# Antibody recognition of the PqqD strand edge

The target is coenzyme PQQ synthesis D (PqqD) from Pseudomonadota, a small protein that binds the precursor peptide during synthesis of the cofactor PQQ. The binder is an antibody Fv, a heavy and a light variable domain. Structures and outcomes alike come from a structure prediction model and its interface score, not from the lab.

Target: MINISDSTSVKLSSQFRFQWEEAQQSFVLLYPEGMIQLSASAGEILNRCQQQITIAEIISDLQTAFAEADPNELAADVREFIQEANDQAWLEIKHQKL

Starting design, heavy then light: VH: QVQLQESGPGLVKPSETLSLTCTVSGGSISSDNYYLGWIRQPPGKGLEWIGSIYDGGITFYNPSLKSRVTISVDTSKNQFSLKMNSMTAADTAVYYCARRKAPIYDWSKQTWSLSGDYWGQGTLVTVSS VL: QSALTQPPSVSGAPGQRVAISCTGSSANIGSVFGVHWYQQLPRTAPKLLIYGNSNRFSGVPDRFSGSQSGTSASLVITGLQPEDEADYFCQSLDISLNAWVFGTGTKVTVL

Computed backbone of the complex, before any changes:
């Protein structure tokens, strides 16, 4: 089990196509013959992971974009989703080392 | 009703390139949310997925075949094609084309949707000197 | 060259129950897309029976059912009929290969 902290950097795995799908009105992850339809919040998180980014930066950006949301709940939701996404191998994780 | 028909040579010499075309009738291949794919079956054996193309441009290939396979679409002819280089006797098989509506898994609801799964009748390709 | 493992054959008398196993790994059968099942009658293209582990495709009789647990899946045919004599293939997405893989196939014989 990898210890994930706010200083951890993530990026969407190059194995997947992440895109908006008009027929679904949602973000999706494309697979060879199928797709995962994402919730709006999951899509917003992954949309920020298309370039390498830290979890702290994702949280800060989303807190600014959704200023009326509870910032502590939003941060907790991001951390939870990042763990789920890592468990699905949707993300590449880089650890901060010397 | 959507129908698919494979066409191409039944005999290919070793090291040559196979070119197959699948013609779709009763529906447009440029319709959104469809995968266009190729599957093969050696005589008396199981099925092997070759690859697929989504939305006319996004390709997925079996890693074991990726170096010698290309799938392409010609929307003006309502056709899609398989090109496979460097054929050997091991590539002798019935080749199927297929068109399927994208299976969708809704992550938050944990539910599936899938409709539309159409296959051609298959065409035997023999690789022999 | 990954393949899901199926028994080569199973048999049953008309009206009986047969089950076909499909065994793989968490990279394929245990993945979110689940297992699809196809029926292939002699000299014909495969026909989709079950998708996403347990959902019957349109027009498939309810005597066909599917399930998945851990890294194994099962297709069950109850009330076996002579027309059920065919080859059956499981299929799953392998997320480590990013490729669809088929099972080795099972011939069902109706006695």
């Amino acid at each position: 089990m990898i210890n994930i902290s706010d200083s951890t950097s993530v990026k969407l795995s190059s194995q997947f196509r992440f895109q908006w799908e008009e027929a679904q009105q949602s973000f999706v992850l494309l697979y060879p013959e199928g797709m995962i339809q994402l919730s709006a919040s999951a899509g917003e998180i992954l949309n920020r992971c298309q370039q390498q980014i830290t979890i702290a930066e994702i949280i800060s950006d989303l807190q600014t974009a959704f200023a009326e949301a509870d910032p502590n709940e939003l941060a907790a939701d991001v951390r939870e989703f990042i763990q789920e996404a890592n468990d699905q191998a949707w993300l590449e994780i880089k650890h901060q080392k010397l | 009703q959507v129908q698919l028909q494979e066409s191409g040579p039944g005999l290919v010499k070793p090291s040559e390139t196979l070119s197959l075309t699948c013609t779709v009738s009763g529906g447009s291949i440029s319709s959104d949310n469809y995968y266009l794919g190729w599957i093969r079956q050696p005589p008396g054996k199981g099925l092997e997925w070759i690859g697929s193309i989504y939305d006319g441009g996004i390709t997925f290939y079996n890693p074991s075949l990726k170096s010698r396979v290309t799938i392409s679409v010609d929307t003006s002819k309502n056709q899609f094609s398989l090109k496979m280089n460097s054929m050997t006797a091991a590539d002798t098989a019935v080749y199927y084309c297929a068109r399927r509506k994208a299976p969708i898994y809704d992550w938050s609801k944990q539910t599936w949707s899938l409709s539309g799964d159409y296959w051609g009748q298959g065409t035997l390709v023999t690789v022999s000197s | 060259q990954s393949a899901l493992t199926q028994p080569p054959s199973v048999s049953g008398a008309p009206g009986q129950r047969v089950a076909i196993s499909c065994t793989g790994s968490s990279a394929n059968i245990g993945s979110v897309f689940g297992v699809h099942w196809y029926q292939q009658l002699p000299r014909t293209a495969p026909k989709l029976l079950i998708y996403g582990n347990s959902n019957r495709f349109s027009g498939v009789p309810d005597r066909f059912s599917g399930s998945q647990s851990g890294t194994s899946a099962s297709l069950v045919i109850t009330g076996l009929q002579p027309e059920d004599e065919a080859d059956y293939f499981c299929q799953s997405l392998d997320i480590s290969l990013n490729a669809w893989v088929f099972g080795t196939g099972t011939k069902v014989t109706v006695l």

Residues are numbered sequentially along each chain. In the starting model, both chains sit over the target stretch Tyr31 to Gln37. Backbone hydrogen bonds link heavy Pro103, Tyr105 and Trp107, all in CDR-H3, to the target's Met35 and Gln37. Heavy CDR-H1 and CDR-H2 cover the target's Leu30 to Gly34 and reach Arg17 and Glu21, while light CDR-L1 and CDR-L3 close over Tyr31 to Ile36. Each step below makes one edit to the best design so far, called the parent.

## The strand from Tyr31 to Ile36

The first step is light Phe33→Glu, in CDR-L1. It is predicted to diminish binding, and the parent stays. In the parent, light Phe33 lies against the target's Tyr31, Gly34, Met35 and Ile36; the glutamate keeps only slight contact with Tyr31 and Ile36. New hydrogen bonds appear elsewhere, including heavy Asn33 to the target's Glu21, but do not make up for the loss. A likely reason is that a charged side chain suits this largely nonpolar surface poorly.

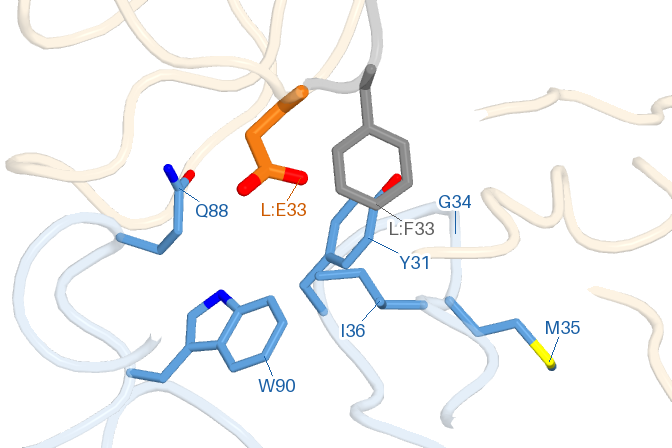
Close-up of light Phe33→Glu near target Tyr31, Gly34, Met35, Ile36, Gln88 and Trp90, with the old side chain gray, the new one orange and the target's residues blue. Here and below, any dashes link polar atoms that lie close in one sampled model; some don't hold up in repeat predictions, and the text doesn't count them.

Next comes heavy Tyr105→Gln, in CDR-H3. The edit is inferior by the score, so the parent is kept. Both residues make backbone hydrogen bonds with the target's Met35 and Gln37, and both touch Ile36, so the contact pattern does not explain the drop. Perhaps the glutamine, lacking an aromatic ring, covers Ile36 less favorably.

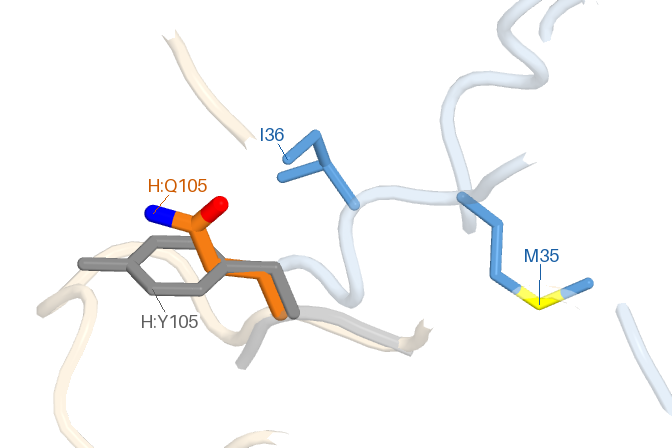
Close-up of heavy Tyr105→Gln near target Met35 and Ile36.

Heavy Tyr54→Phe, in CDR-H2, removes a single hydroxyl. Predicted affinity is lower, and the parent remains in place. The tyrosine hydrogen-bonds to the target's Glu21 while resting on Leu30 and Met35; phenylalanine keeps the nonpolar contacts and touches Glu21, but cannot make that bond. The lost polar partner for a charged residue probably matters. Nearby, heavy Ser52 gives up its hydrogen bond to the backbone of the target's Pro32, while light Trp100 gains one there.

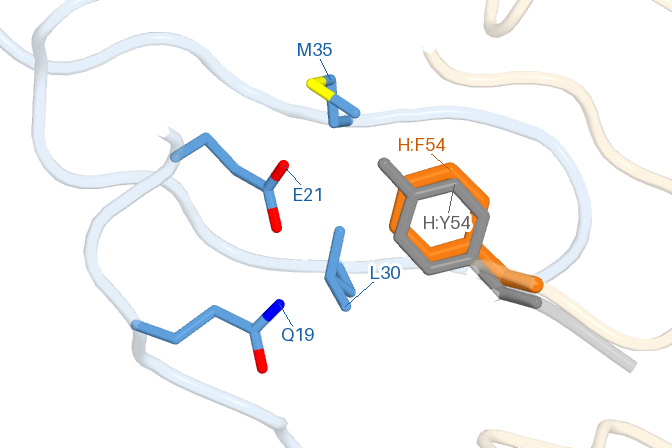
Close-up of heavy Tyr54→Phe near target Gln19, Glu21, Leu30 and Met35.

## Around Pro32 and Glu33

Light Trp100→Arg, in CDR-L3, swaps a large aromatic side chain for a long, positively charged one. It is superior by the score, by a large margin, and becomes the new parent. The tryptophan lies on the target's Pro32 and Glu33; the arginine gives up Pro32 but forms a salt bridge with Glu33. Pairing opposite charges is the likely gain. Heavy Asn33 also picks up a hydrogen bond to the target's Glu21.

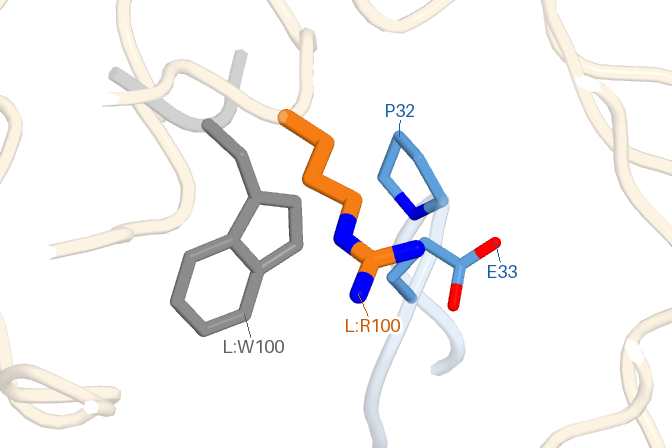
Close-up of light Trp100→Arg near target Pro32 and Glu33.

With that arginine in place, light position 33 is edited again, this time as Phe33→Asn. The edit is expected to hurt binding, and the parent stands. Asparagine keeps only a glancing contact with the target's Tyr31, losing the phenylalanine's hold on Gly34, Met35 and Ile36, and neighboring light Val32 also loses Ile36. Asparagine is uncharged, so negative charge cannot be the whole problem at this position; the loss of nonpolar, aromatic bulk fits both variants.

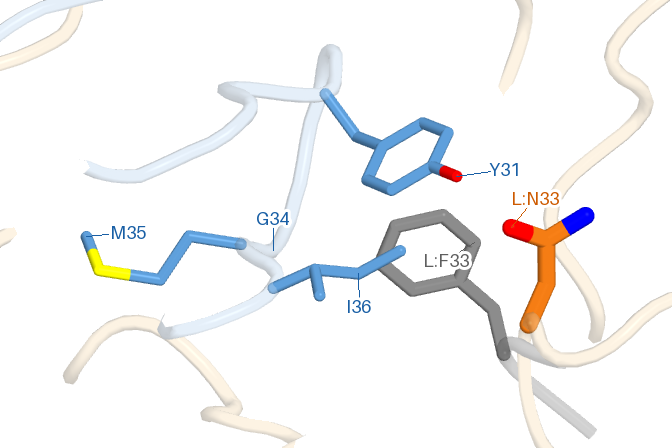
Close-up of light Phe33→Asn near target Tyr31, Gly34, Met35 and Ile36.

Heavy Phe60→Val, in CDR-H2, shortens a nonpolar side chain. It is predicted to be strongly deleterious and is not carried forward. Phenylalanine spans the target's Leu30, Tyr31 and Pro32, whereas valine reaches only Pro32. The smaller side chain probably leaves part of this surface uncovered. Heavy Asn33 also loses its hydrogen bond to the target's Glu21, and light Phe33 its contact with Gly34.

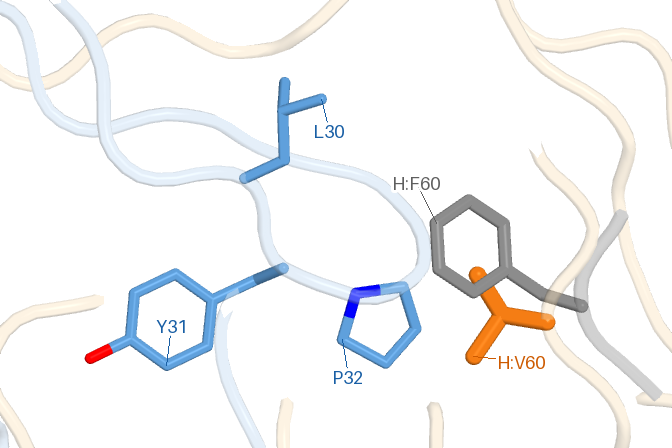
Close-up of heavy Phe60→Val near target Leu30, Tyr31 and Pro32.

Light Leu93→Asn, in CDR-L3, replaces a nonpolar side chain with a polar one of similar size. Predicted affinity is higher, and this design becomes the parent, now carrying both light Arg100 and Asn93. Leucine rests on the target's Tyr31 and Pro32; asparagine stays against Tyr31 and hydrogen-bonds to the backbone of Pro32, which leucine's side chain cannot do. That added bond may account for the gain, though the surroundings change too: light Phe33 trades Gly34, Met35 and Ile36 for Phe16, light Ile95 also meets Phe16, and heavy Arg100 gains a hydrogen bond to the backbone of Glu33.

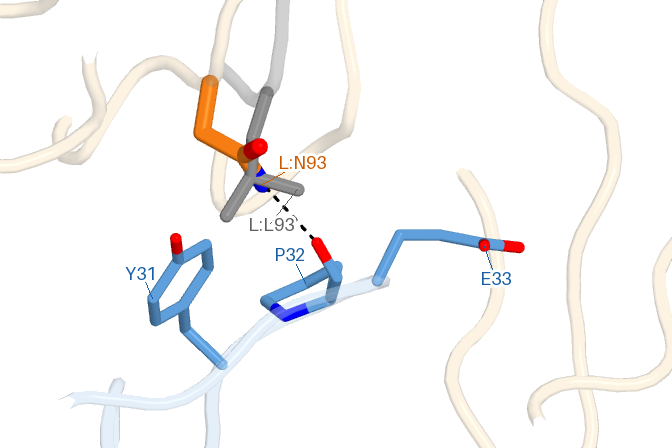
Close-up of light Leu93→Asn near target Tyr31, Pro32 and Glu33.

## CDR-H3 and the neighboring light loop

Heavy Asp106→Gly, in CDR-H3, removes a whole side chain. The edit is expected to hurt binding badly, and the parent is retained. Neither residue makes more than marginal contact with the target's Gln37, so direct contacts do not explain the size of the drop. Glycine's extra backbone freedom may disturb the loop. Elsewhere, heavy Trp49 and Ser52 lose hydrogen bonds to the target's Glu33, and heavy Asn33 loses one to Gln24, even as light His36 gains one to Glu33.

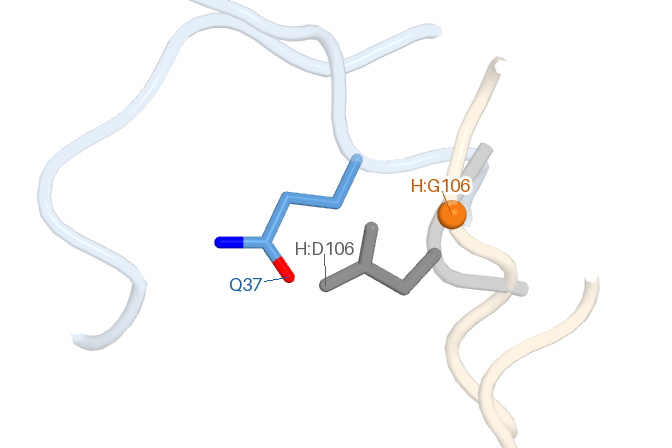
Close-up of heavy Asp106→Gly near target Gln37.

Heavy Trp107→Tyr exchanges one aromatic residue for another in CDR-H3. It is predicted to be neutral, so the parent does not change. Tryptophan touches the target's Ile36, Glu84, Gln88 and Trp90; tyrosine keeps only Trp90 among these. Both retain the backbone hydrogen bond with Gln37. That shared bond and an aromatic ring on Trp90 may be enough here.

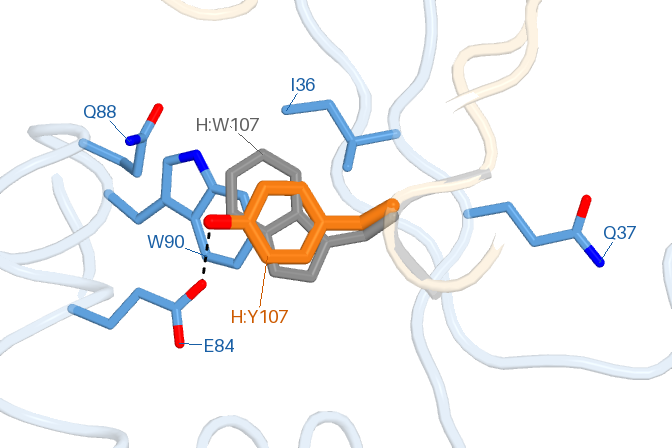
Close-up of heavy Trp107→Tyr near target Ile36, Gln37, Glu84, Gln88 and Trp90.

Heavy Arg100→Tyr, in CDR-H3, exchanges a positive charge for a neutral aromatic ring. It is far inferior by the score, and the parent is kept. Arginine forms a salt bridge with the target's Glu33 and hydrogen-bonds to its backbone; tyrosine merely rests against it. Losing the opposite charge is the likely cost. Heavy Asn33 also drops its hydrogen bonds to the target's Glu21 and Gln24, and heavy Trp49 its bond to Glu33.

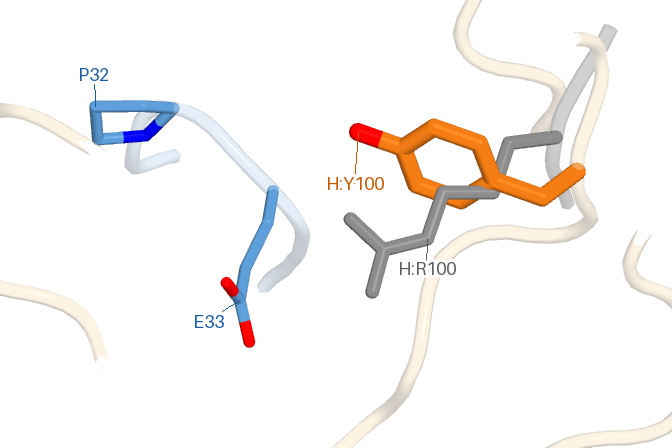
Close-up of heavy Arg100→Tyr near target Pro32 and Glu33.

Light Ala99→Thr, in CDR-L3, adds a little bulk and a hydroxyl. The score calls it a tie, and the parent stays. Both residues only graze the target's Pro32, which fits the lack of any predicted effect.

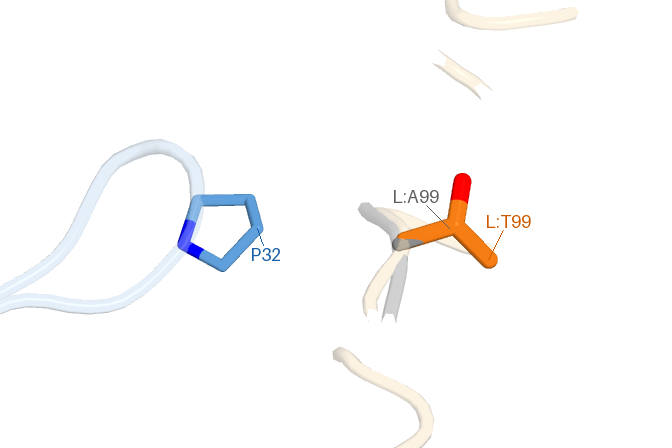
Close-up of light Ala99→Thr near target Pro32.

Heavy Ser108→Asn, in CDR-H3, lengthens a polar side chain. No real change in binding is predicted, and the parent is unchanged. Serine has only marginal contact with the target's Ser39, while asparagine sits firmly against it. Heavy Trp49 also gains contact with Glu33. These additions bring no predicted benefit, and the contacts do not say why.

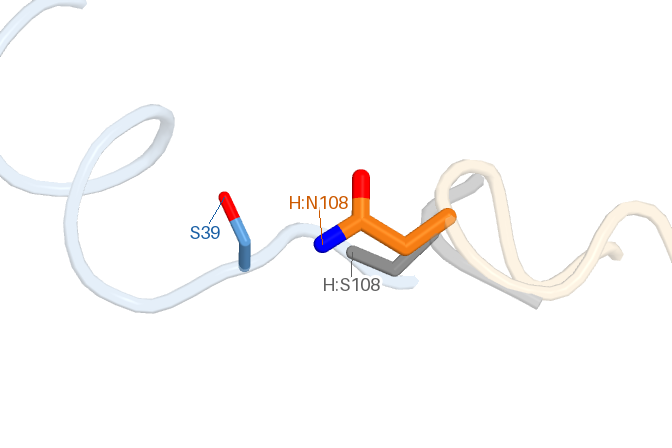
Close-up of heavy Ser108→Asn near target Ser39.

## The heavy chain from Gly34 to Arg17

Heavy Tyr35→Arg, in CDR-H1, puts another positive charge near the target's Glu33. It is predicted to diminish binding greatly, and the parent holds. The arginine does form a salt bridge with Glu33 and a hydrogen bond to its backbone. However, the tyrosine's hydrogen bonds to the backbone of Tyr31 and Gly34 disappear, as does its packing against Pro32 and Gly34. Heavy Trp49 and Ser52 also lose hydrogen bonds to Glu33. The extra charge apparently does not repay the loss of the tyrosine's broader contacts.

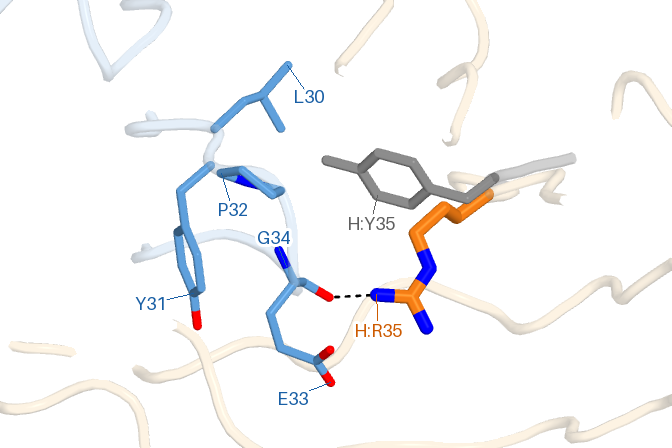
Close-up of heavy Tyr35→Arg near target Leu30, Tyr31, Pro32, Glu33 and Gly34.

Heavy position 100 is edited once more, now as Arg100→Phe. Predicted affinity is much lower, and the arginine stays. Phenylalanine makes no lasting contact with the target, so both the salt bridge and the hydrogen bond to Glu33 vanish. As with tyrosine, the missing positive charge is the likely reason. Heavy Asn33 and Trp49 again lose their hydrogen bonds to the target.

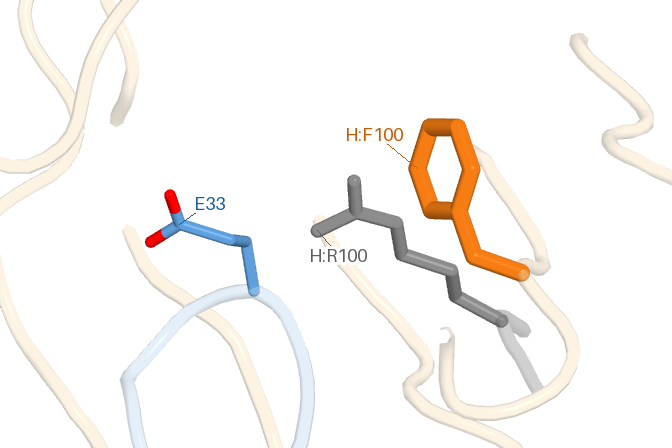
Close-up of heavy Arg100→Phe near target Glu33.

Heavy Ile58→Ser, in CDR-H2, turns a nonpolar side chain into a small polar one. It is predicted to be neutral, leaving the parent as it is. Isoleucine lies against the target's Arg17, whereas serine hydrogen-bonds to it. The two kinds of contact may simply offset each other.

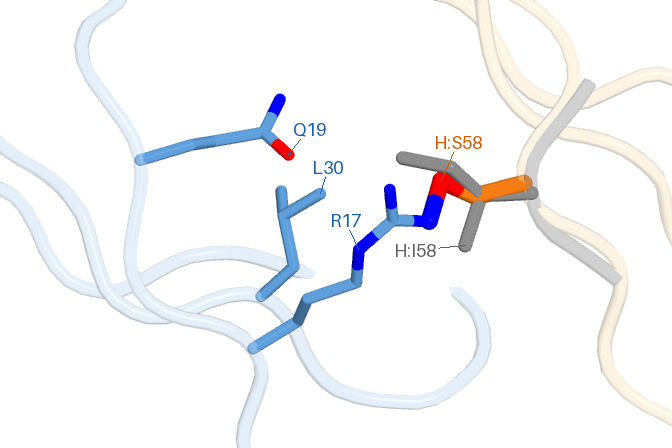
Close-up of heavy Ile58→Ser near target Arg17, Gln19 and Leu30.

Heavy Ile58→Leu keeps the same position nonpolar. Binding is expected to be about the same, and the parent is not replaced. Leucine covers the target's Arg17 much as isoleucine does, a plausible result for two side chains of equal size. Heavy Tyr54 loses contact with Met35, without a visible penalty in the score.

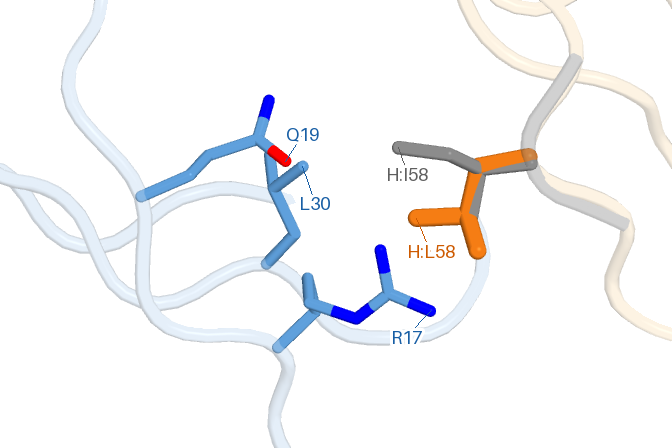
Close-up of heavy Ile58→Leu near target Arg17, Gln19 and Leu30.

## The complete complex

The overall best design is the starting Fv with two light-chain edits, Trp100→Arg and Leu93→Asn. It is far superior to the start by the score, and its interface is modelled with confidence.

Final design, heavy then light: VH: QVQLQESGPGLVKPSETLSLTCTVSGGSISSDNYYLGWIRQPPGKGLEWIGSIYDGGITFYNPSLKSRVTISVDTSKNQFSLKMNSMTAADTAVYYCARRKAPIYDWSKQTWSLSGDYWGQGTLVTVSS VL: QSALTQPPSVSGAPGQRVAISCTGSSANIGSVFGVHWYQQLPRTAPKLLIYGNSNRFSGVPDRFSGSQSGTSASLVITGLQPEDEADYFCQSNDISLNARVFGTGTKVTVL

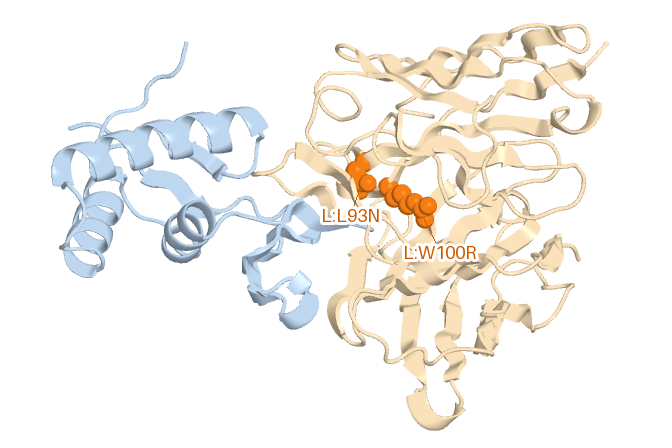
The whole final complex, with the target pale blue, the binder pale orange and the side chains that differ from the start shown as orange spheres.

## What this target wants from a binder

The predictions favor positive charge around the target's Glu33, but only from suitable positions. Light Arg100 and heavy Arg100 both form salt bridges with it, and replacing the heavy one with tyrosine or phenylalanine is strongly unfavorable. Heavy position 35 is different: tyrosine is preferred there, and arginine scores far worse despite reaching the same glutamate.

Aromatic side chains suit several other places. Light Phe33 is favored over glutamate and asparagine, heavy Phe60 over valine, and heavy Tyr105 over glutamine, although the contacts leave that last preference unexplained. Heavy Tyr54 combines a ring with a hydroxyl that serves Glu21, and phenylalanine there scores lower. At light position 93, asparagine is favored over leucine, probably for its hydrogen bond to the backbone of Pro32.

Some positions are more forgiving. Heavy 107 accepts tryptophan or tyrosine, and heavy 58 accepts isoleucine, leucine or serine. Threonine at light 99 and asparagine at heavy 108 bring no predicted gain. Glycine at heavy 106 is best avoided, even though the aspartate there hardly meets the target. Overall, the predictions favor keeping the CDR-H3 backbone pairing with Met35 and Gln37, matching charge at Glu33, and preserving aromatic cover over the nonpolar surface; a new contact alone does not ensure a better score.